Designing a minibinder against an archaeal hydrolase, one mutation at a time

The target was a hydrolase from Altiarchaeales archaeon, possibly one domain of a longer protein.

Target sequence: MDGISRDNSALVVIDVQEKFRPVIKDFDDTVANIVKLIKGFQVLGVPIIFTQQYTKGLGETVDEIKKVAEFEPIEKLSFSCFDEDEFKRKIRALGRRHLVLCGIESHVCLLNTALDAIEAGYTIHYVIDAVSSRRESDKDIAVKRVIQEGAKAGSTEIVLFQILKTADAGEFKEISKIVK

The starting binder, and so the first working design: PRSAESADARRRRRRLIRALRGARSPEELRAVIEQLIRDFGGALSPDDQEALEELLDALDGGRMSYPTVRFILLFFLLVLDASGDRRRRRRRR

The two are predicted to dock like this:
Amino acid sequence: MDGISRDNSALVVIDVQEKFRPVIKDFDDTVANIVKLIKGFQVLGVPIIFTQQYTKGLGETVDEIKKVAEFEPIEKLSFSCFDEDEFKRKIRALGRRHLVLCGIESHVCLLNTALDAIEAGYTIHYVIDAVSSRRESDKDIAVKRVIQEGAKAGSTEIVLFQILKTADAGEFKEISKIVK
Amino acid sequence: PRSAESADARRRRRRLIRALRGARSPEELRAVIEQLIRDFGGALSPDDQEALEELLDALDGGRMSYPTVRFILLFFLLVLDASGDRRRRRRRR
């Protein structure tokens, strides 16, 4: 199965936490795109996994996300989600070969998760307008690095329109509203 | 305007950021955490102070790696700079 679809994909929303808000570049725009991804994947019935890193220190996932999803995050103390046994078990149980990654920071948790996922045999879609870092240069380098390692460059609209190809008319209408 | 973010407080924060950048060992990281609590404990929420104390425990217990502790500490210091004005208004609408 080569192309991403509603049947072979999962969205992974990584560490979009309140302590990051005042210091991450373009945080509000990044969150807005993550919300679009969540809503679109919900319309198509695609599973969504959330993570939070050291919640006691970095705070909860932002309300913009928690209010649009059934929110049961996987807690982690590591950068890579693949260093957490709970995450590995859940990802394996889903049986989804395509992972769509978004969240904070592009060059830390996102990069480390993407590299581990590629090594484990997953096809990674790196959603460039739904990731960010403290500095734009760190994001730019992270994007180059994940593509170098075989990740697919994506955007919120690119991913949503790719999974639409099996959508019925109602689903198509709903996703068109989200990206409009 | 307030003078709560005094020149002295800004100097202490910058000194801690330099110490964090220069920390080469778990013991040096512990010293940064302890100094952060001493210098800014009164300005930290009880939850933030507890989170910093738990970082010490996580470092001692090996539950969290040195780079992860450094990463988290950086965000504590950066947020202190960003919120140096405790009464800085947030958008309410």
């Amino acid at each position: 199965m080569d192309g991403i679809s509603r049947d072979n994909s999962a969205l992974v929303v990584i560490d979009v936490q309140e302590k990051f808000r005042p210091v991450i570049k373009d945080f509000d725009d990044t969150v807005a795109n993550i919300v679009k991804l969540i809503k679109g994947f919900q319309v198509l019935g695609v599973p969504i996994i959330f993570t939070q890193q050291y919640t006691k220190g970095l705070g909860e996932t932002v309300d913009e996300i928690k209010k649009v999803a059934e929110f049961e995050p996987i807690e982690k103390l590591s950068f890579s989600c693949f260093d957490e046994d709970e995450f590995k078990r859940k990802i394996r149980a889903l049986g989804r070969r395509h992972l769509v990654l978004c969240g904070i920071e592009s060059h830390v948790c996102l990069l480390n998760t993407a590299l581990d996922a590629i090594e484990a045999g997953y096809t990674i879609h790196y959603v460039i307008d739904a990731v960010s870092s403290r500095r734009e240069s760190d994001k730019d380098i992270a994007v180059k690095r994940v593509i170098q390692e075989g990740a697919k460059a994506g955007s919120t609209e690119i991913v949503l329109f790719q999974i639409l190809k099996t959508a019925d008319a109602g689903e198509f209408k709903e996703i068109s509203k989200i990206v409009k | 305007p307030r003078s709560a973010e005094s020149a002295d407080a800004r100097r202490r924060r910058r000194r801690l950021i330099r110490a964090l950048r220069g920390a080469r060992s778990p013991e040096e990281l512990r010293a940064v955490i302890e100094q952060l609590i001493r210098d800014f404990g009164g300005a930290l929420s009880p939850d933030d102070q507890e989170a910093l104390e738990e970082l010490l425990d996580a470092l001692d217990g090996g539950r969290m790696s040195y780079p992860t502790v450094r990463f988290i500490l950086l965000f504590f210091l950066l947020v202190l700079d960003a919120s140096g004005d405790r009464r800085r208004r947030r958008r309410r609408r």

Everything I describe was computed, structures and outcomes alike: a model's score for the interface, and no laboratory measurement, decided how each design fared.

The first design carried L55N. Leu55 sat in the binder's third helix, where it rested against the target's Tyr54. The binder with L55N was predicted to underperform the working design by a wide margin, so the working design stayed as it was. The model could not place the mutant on the target with confidence, which leaves no new contacts to read. A likely reason is polarity: asparagine offers an amide where leucine had offered a greasy surface to an aromatic ring.

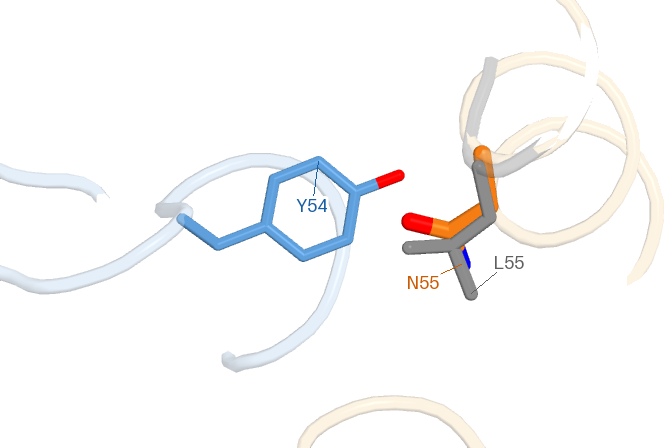
Close-up of L55N, with the old side chain in gray, the new one in orange and the target's Tyr54 in blue. The close-ups each come from a single predicted structure, whose polar contacts are dashed; the description keeps to bonds found in a majority of the models.

The next design paired A51Q with F76Y. Ala51, in the third helix, made a hydrogen bond through its backbone to the target's Tyr54 and lay against Lys56. Phe76, in the fourth helix, touched the target's Lys19 and Gly57. In comparison to the working design, the binder carrying both mutations showed a large predicted loss of affinity for the target, and it was set aside. Once more the model gave no reliable placement. With two changes made together and no contacts to compare, neither mutation could be blamed on its own.

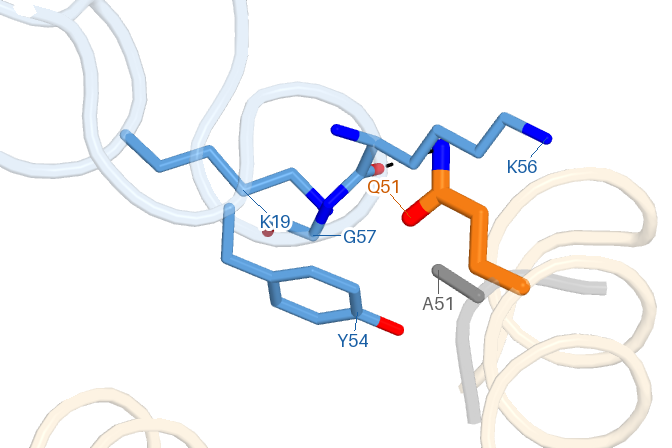
Close-up of A51Q, with the target's Lys19, Tyr54, Lys56 and Gly57.

Then came I72S together with V79Y, both in the fourth helix. Ile72 packed against the target's Tyr54, and Val79 against its Lys19. Introduced into the working design, the pair produced a large predicted loss in binding, and the working design was kept. This time there was a structure to look at. Ser72 still met Tyr54, while Tyr79 reached the target's Phe20, Leu58, Glu105 and Arg134 and formed a hydrogen bond with Glu105. But the whole binder had shifted. The binder's Thr68 picked up Leu77, and its Phe75 picked up Gln53 and Phe79, while Met64 let go of Tyr54 and Phe71 let go of Phe20 and Val108. Perhaps the new contacts did not repay the old ones, though the pair cannot be untangled.

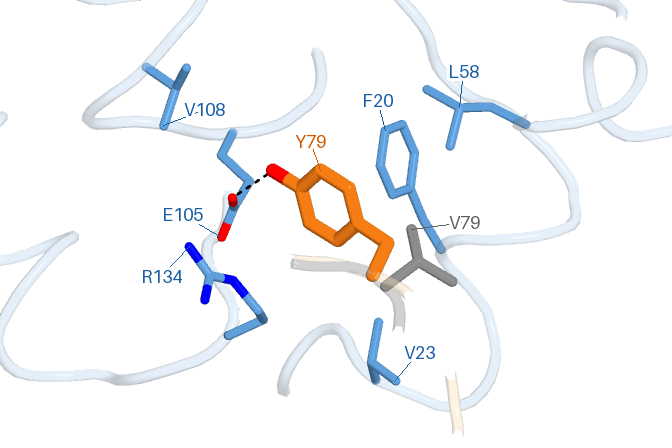
Close-up of V79Y, with the old binder laid onto the new pose and the target's Phe20, Val23, Leu58, Glu105, Val108 and Arg134.

The following design made one mutation, F75L. Phe75, in the fourth helix, touched a broad patch of the target: Phe20, Val23, Ile24, Glu105 and Arg134. The F75L mutant was predicted to bind the target far less avidly than the working design, which therefore stood. No trustworthy pose came back. Leucine is as greasy as the position seemed to ask for, so polarity does not account for the result, and the contacts leave it unexplained.

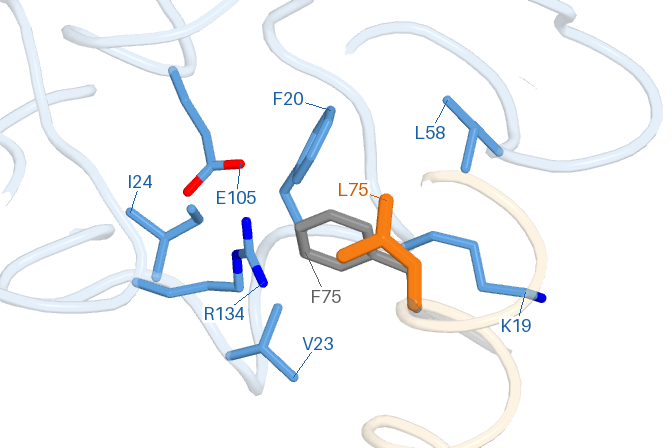
Close-up of F75L, with the target's Lys19, Phe20, Val23, Ile24, Leu58, Glu105 and Arg134.

V79F returned to position 79, this time alone. In the working design Val79 lay against the target's Lys19. The binder with V79F was predicted to underperform the working design, plainly though not drastically, and it was not carried forward. Phe79 kept Lys19 and added the target's Pro22, so the contacts by themselves do not explain the loss. One possibility is that the large ring was simply too bulky for this spot.

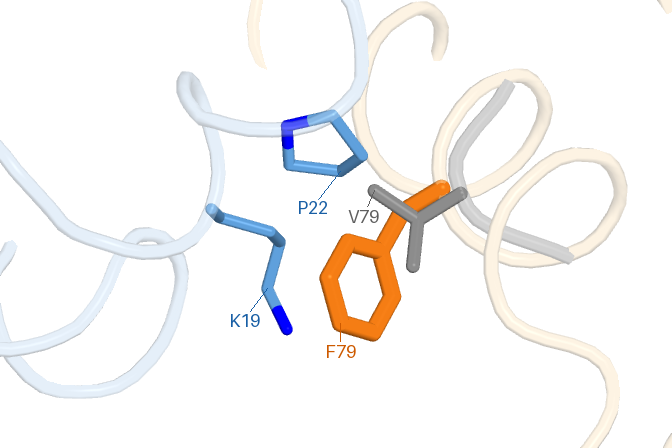
Close-up of V79F, with the target's Lys19 and Pro22.

F75Q went back to Phe75 and its patch of Phe20, Val23, Ile24, Glu105 and Arg134. In comparison to the working design, the binder carrying F75Q showed a large predicted loss of affinity, and the working design remained. The mutant had no dependable placement on the target. Here polarity is a reasonable suspect, since glutamine would put an amide among several greasy target side chains.

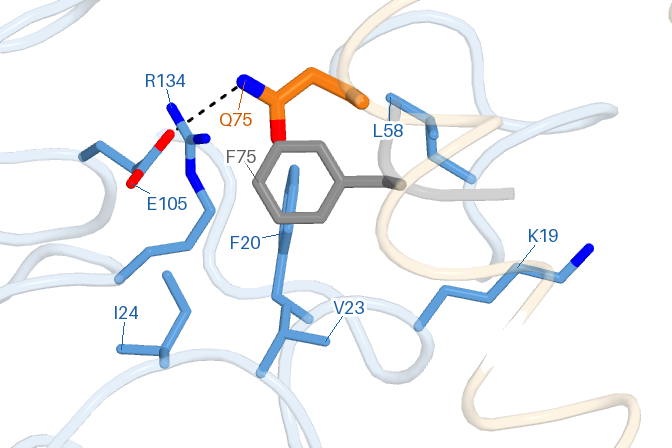
Close-up of F75Q, with the target's Lys19, Phe20, Val23, Ile24, Leu58, Glu105 and Arg134.

Next, E50R and A51P were made together in the third helix. Glu50 formed a salt bridge with the target's Lys56, and its neighbor Ala51 supplied the backbone hydrogen bond to Tyr54 while also touching Lys56. Introduced into the working design, the two mutations produced a large predicted loss in binding, so neither was kept. The model again could not settle on a pose. Arginine would bring positive charge towards a positive lysine, and proline often disrupts a helix; either could have contributed, and this design does not separate them.

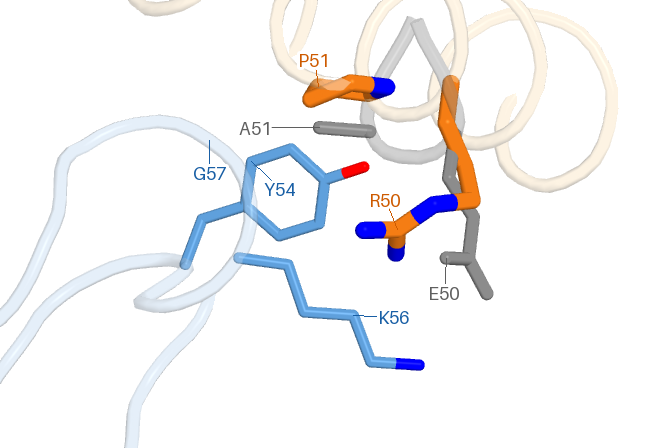
Close-up of E50R and A51P, with the target's Tyr54, Lys56 and Gly57.

I72Y tested a larger side chain at position 72, where Ile72 packed against the target's Tyr54. The I72Y mutant was predicted to bind the target much less avidly than the working design, which did not change. There was no confident structure from which to read contacts. Tyrosine is larger than isoleucine and carries a polar hydroxyl, so a poor fit beside Tyr54 is plausible, but it remains a guess.

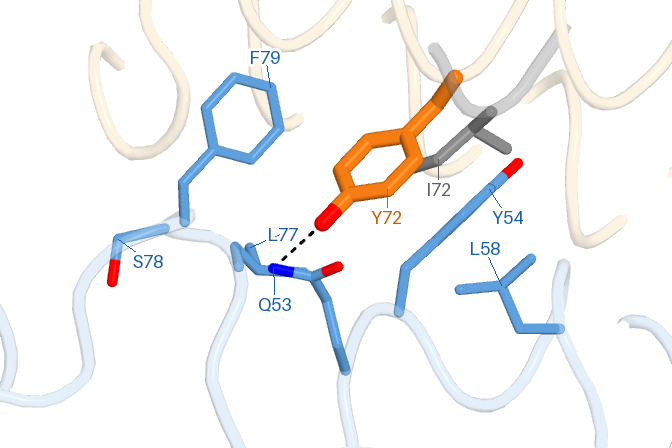
Close-up of I72Y, with the target's Gln53, Tyr54, Leu58, Leu77, Ser78 and Phe79.

F71Y came next, one turn of the fourth helix before Phe75. Phe71 touched the target's Phe20, Phe79 and Val108. The binder with F71Y was predicted to outbind the working design, and it became the new working design. Tyr71 kept all three of those contacts, and added Glu105 along with a hydrogen bond to it. Elsewhere, the binder's Ile72 gained the target's Leu58. The likely benefit is that tyrosine kept the aromatic ring for the greasy neighbors and brought a hydroxyl for the acidic one.

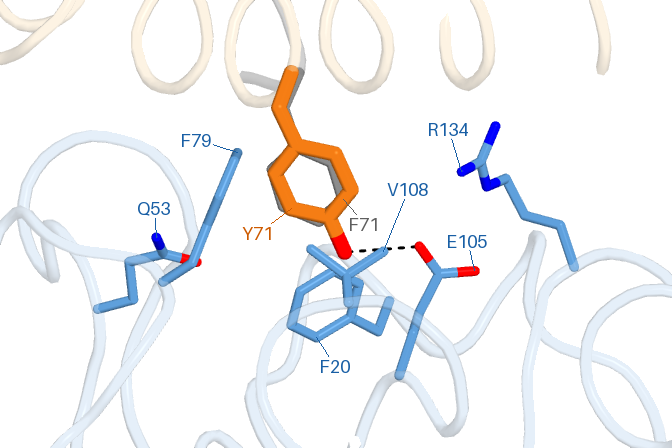
Close-up of F71Y, with the target's Phe20, Gln53, Phe79, Glu105, Val108 and Arg134.

With Tyr71 in place, E54Q was tried. Glu54, in the third helix, lay against the target's Lys56. In comparison to the working design, the binder carrying E54Q showed essentially no change in predicted affinity, and the working design kept its glutamate. Gln54 still lay against Lys56. The two side chains are close in size, which suggests that contact mattered more here than the negative charge.

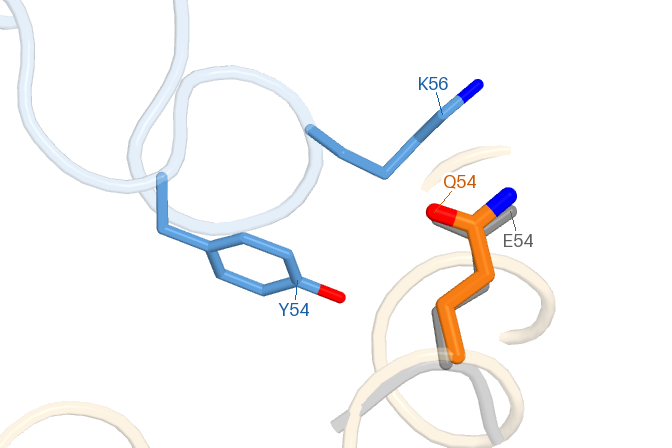
Close-up of E54Q, with the target's Tyr54 and Lys56.

F75I was then made on the Tyr71 background, where Phe75 touched the target's Phe20, Val23 and Arg134. Introduced into the working design, F75I produced a predicted gain in binding, and the working design now carried both F71Y and F75I. Ile75 held on to Phe20 and Arg134, gave up Val23 and took up the target's Leu58, while the binder's Ile72 lost its own contact with Leu58. Isoleucine is greasy and smaller than phenylalanine, but so is the leucine that had fared so badly. The different branching may matter, or the presence of Tyr71, and these designs cannot say which.

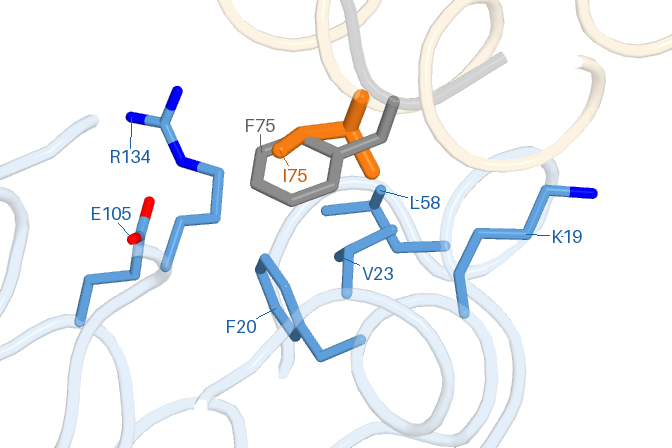
Close-up of F75I, with the target's Lys19, Phe20, Val23, Leu58, Glu105 and Arg134.

A51L and F76Y were tried as a pair. Ala51 still made its backbone hydrogen bond to Tyr54 and touched Lys56, and Phe76 still met Lys19 and Gly57. The double mutant was predicted to bind the target about as well as the working design, which was left alone. Leu51 touched Tyr54, Lys56 and Gly57, whereas Tyr76 had no steady partner. The binder's Glu54 gained a hydrogen bond to Tyr54 and its Ile72 regained Leu58, but Asp48 lost a salt bridge with Lys19 and Thr68 lost Phe79. Gains and losses may have roughly cancelled. Leucine and glutamine are similar in length, so size alone would not explain the earlier A51Q failure.

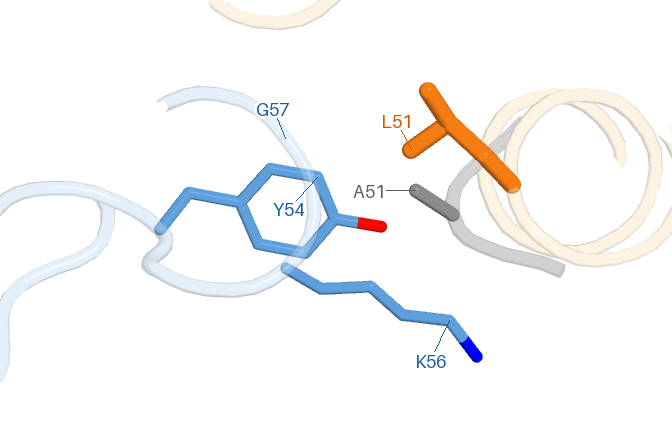
Close-up of A51L, with the target's Tyr54, Lys56 and Gly57.

The next design joined A58L, in the third helix, to T68V, in the fourth. Ala58 had no steady contact with the target, and Thr68 rested on Phe79. The binder with A58L and T68V was predicted to outbind the working design, and both mutations were carried forward. The binder's new Leu58 packed against the target's Tyr54, and Val68 touched Ser78 as well as Phe79, while Ile75 lost Arg134. Both changes put more greasy surface near aromatic rings, which probably helped, though the gain cannot be assigned to either one.

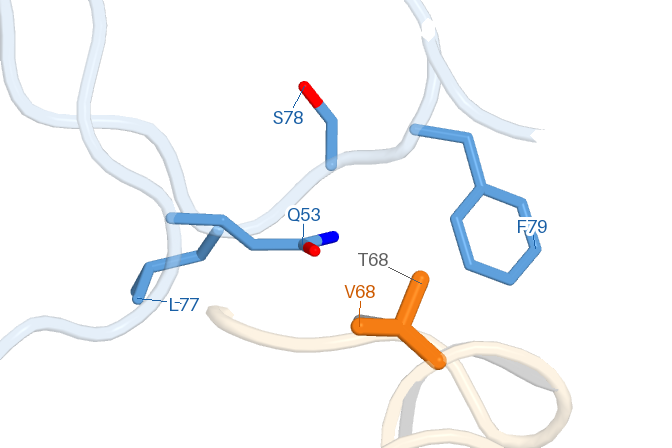
Close-up of T68V, with the target's Gln53, Leu77, Ser78 and Phe79.

E50D shortened the acid that formed the salt bridge with the target's Lys56. In comparison to the working design, the binder carrying E50D showed no real change in predicted affinity, and Glu50 was retained. Asp50 made only faint contact with Lys56. Since the negative charge was preserved, some attraction to the lysine may have survived the shorter reach.

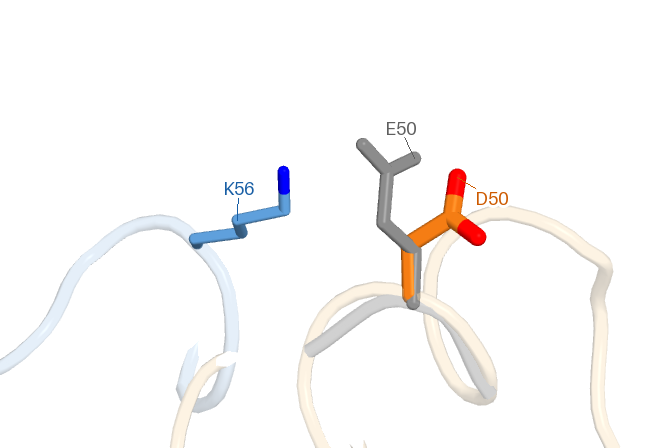
Close-up of E50D, with the target's Lys56.

V79I was a small enlargement at position 79, where Val79 now touched the target's Lys19 and Pro22. Introduced into the working design, V79I produced no net change in predicted binding, and valine stayed. Ile79 kept Lys19 but not Pro22. The two side chains are much alike, both greasy and branched, which fits the even result.

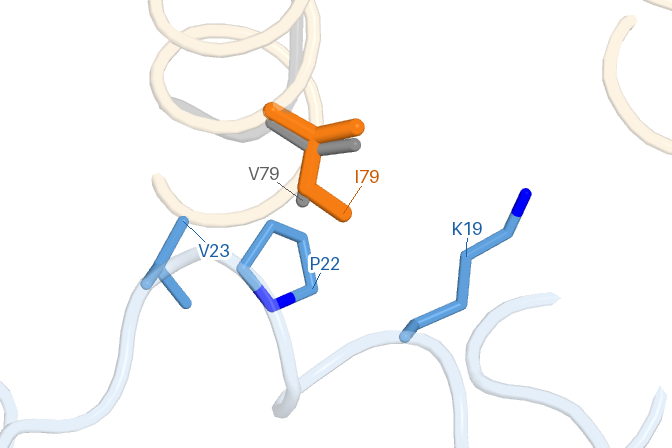
Close-up of V79I, with the target's Lys19, Pro22 and Val23.

E50D appeared again, now alongside V68A. Glu50 held its salt bridge with Lys56, and Val68 touched Ser78 and Phe79. The double mutant was predicted to bind the target just about as the working design did, and it did not replace it. Asp50 again met Lys56 only faintly. Ala68 kept Phe79 but lost Ser78, while the binder's Pro67 gained Phe79. That neighboring contact may have made up for the smaller side chain.

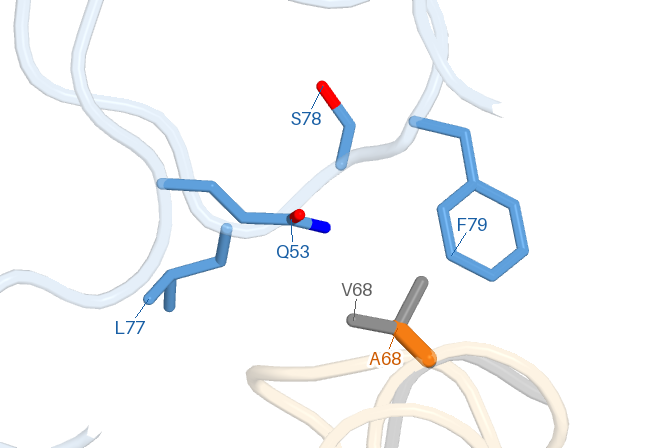
Close-up of V68A, with the target's Gln53, Leu77, Ser78 and Phe79.

The best design overall was therefore the one carrying F71Y, F75I, A58L and T68V, with a predicted improvement over the starting binder that was large: PRSAESADARRRRRRLIRALRGARSPEELRAVIEQLIRDFGGALSPDDQEALEELLDLLDGGRMSYPVVRYILLIFLLVLDASGDRRRRRRRR

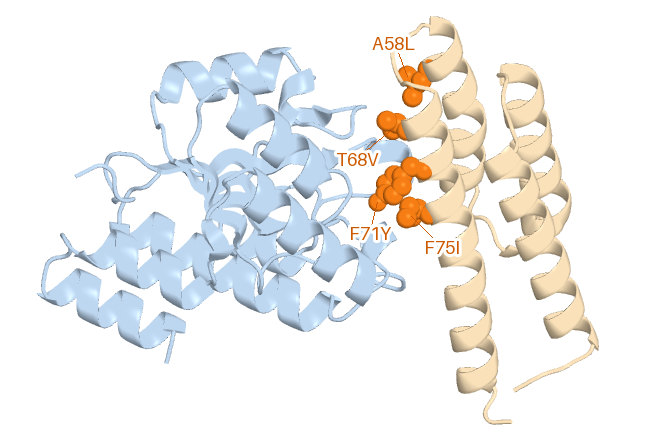
The whole final complex, with the target in pale blue, the binder in pale orange and the side chains that differ from the start shown as orange spheres.

So what does this target want from a binder? The predictions favor a greasy face on the third and fourth helices, with polar groups placed where the target can answer them. Around the target's Tyr54, they favor leucine at position 55 and isoleucine at 72; asparagine at 55 and tyrosine at 72 each looked costly alone, while serine at 72 was tested only beside V79Y. Leucine at 58 and valine at 68 helped as a pair, and alanine at 68 looked about as good when tested with E50D.

Position 71 favors tyrosine, which can serve the target's Phe20 and Phe79 and also its Glu105. Position 75 favors isoleucine once Tyr71 is present; glutamine and leucine both did badly there, but only before that change. Position 79 favors a modest greasy side chain, valine or isoleucine, over phenylalanine.

Facing the target's Lys56, an acid suits position 50, and either glutamate or aspartate will do. Arginine there is best avoided, with the caution that it was tested only alongside A51P. Position 54 accepted glutamate or glutamine. At position 51, alanine is the safe choice: proline and glutamine appeared only in pairs that fared badly, and leucine only in a pair that broke even. All of this is what the model expects, and whether any of these designs truly binds is still unknown.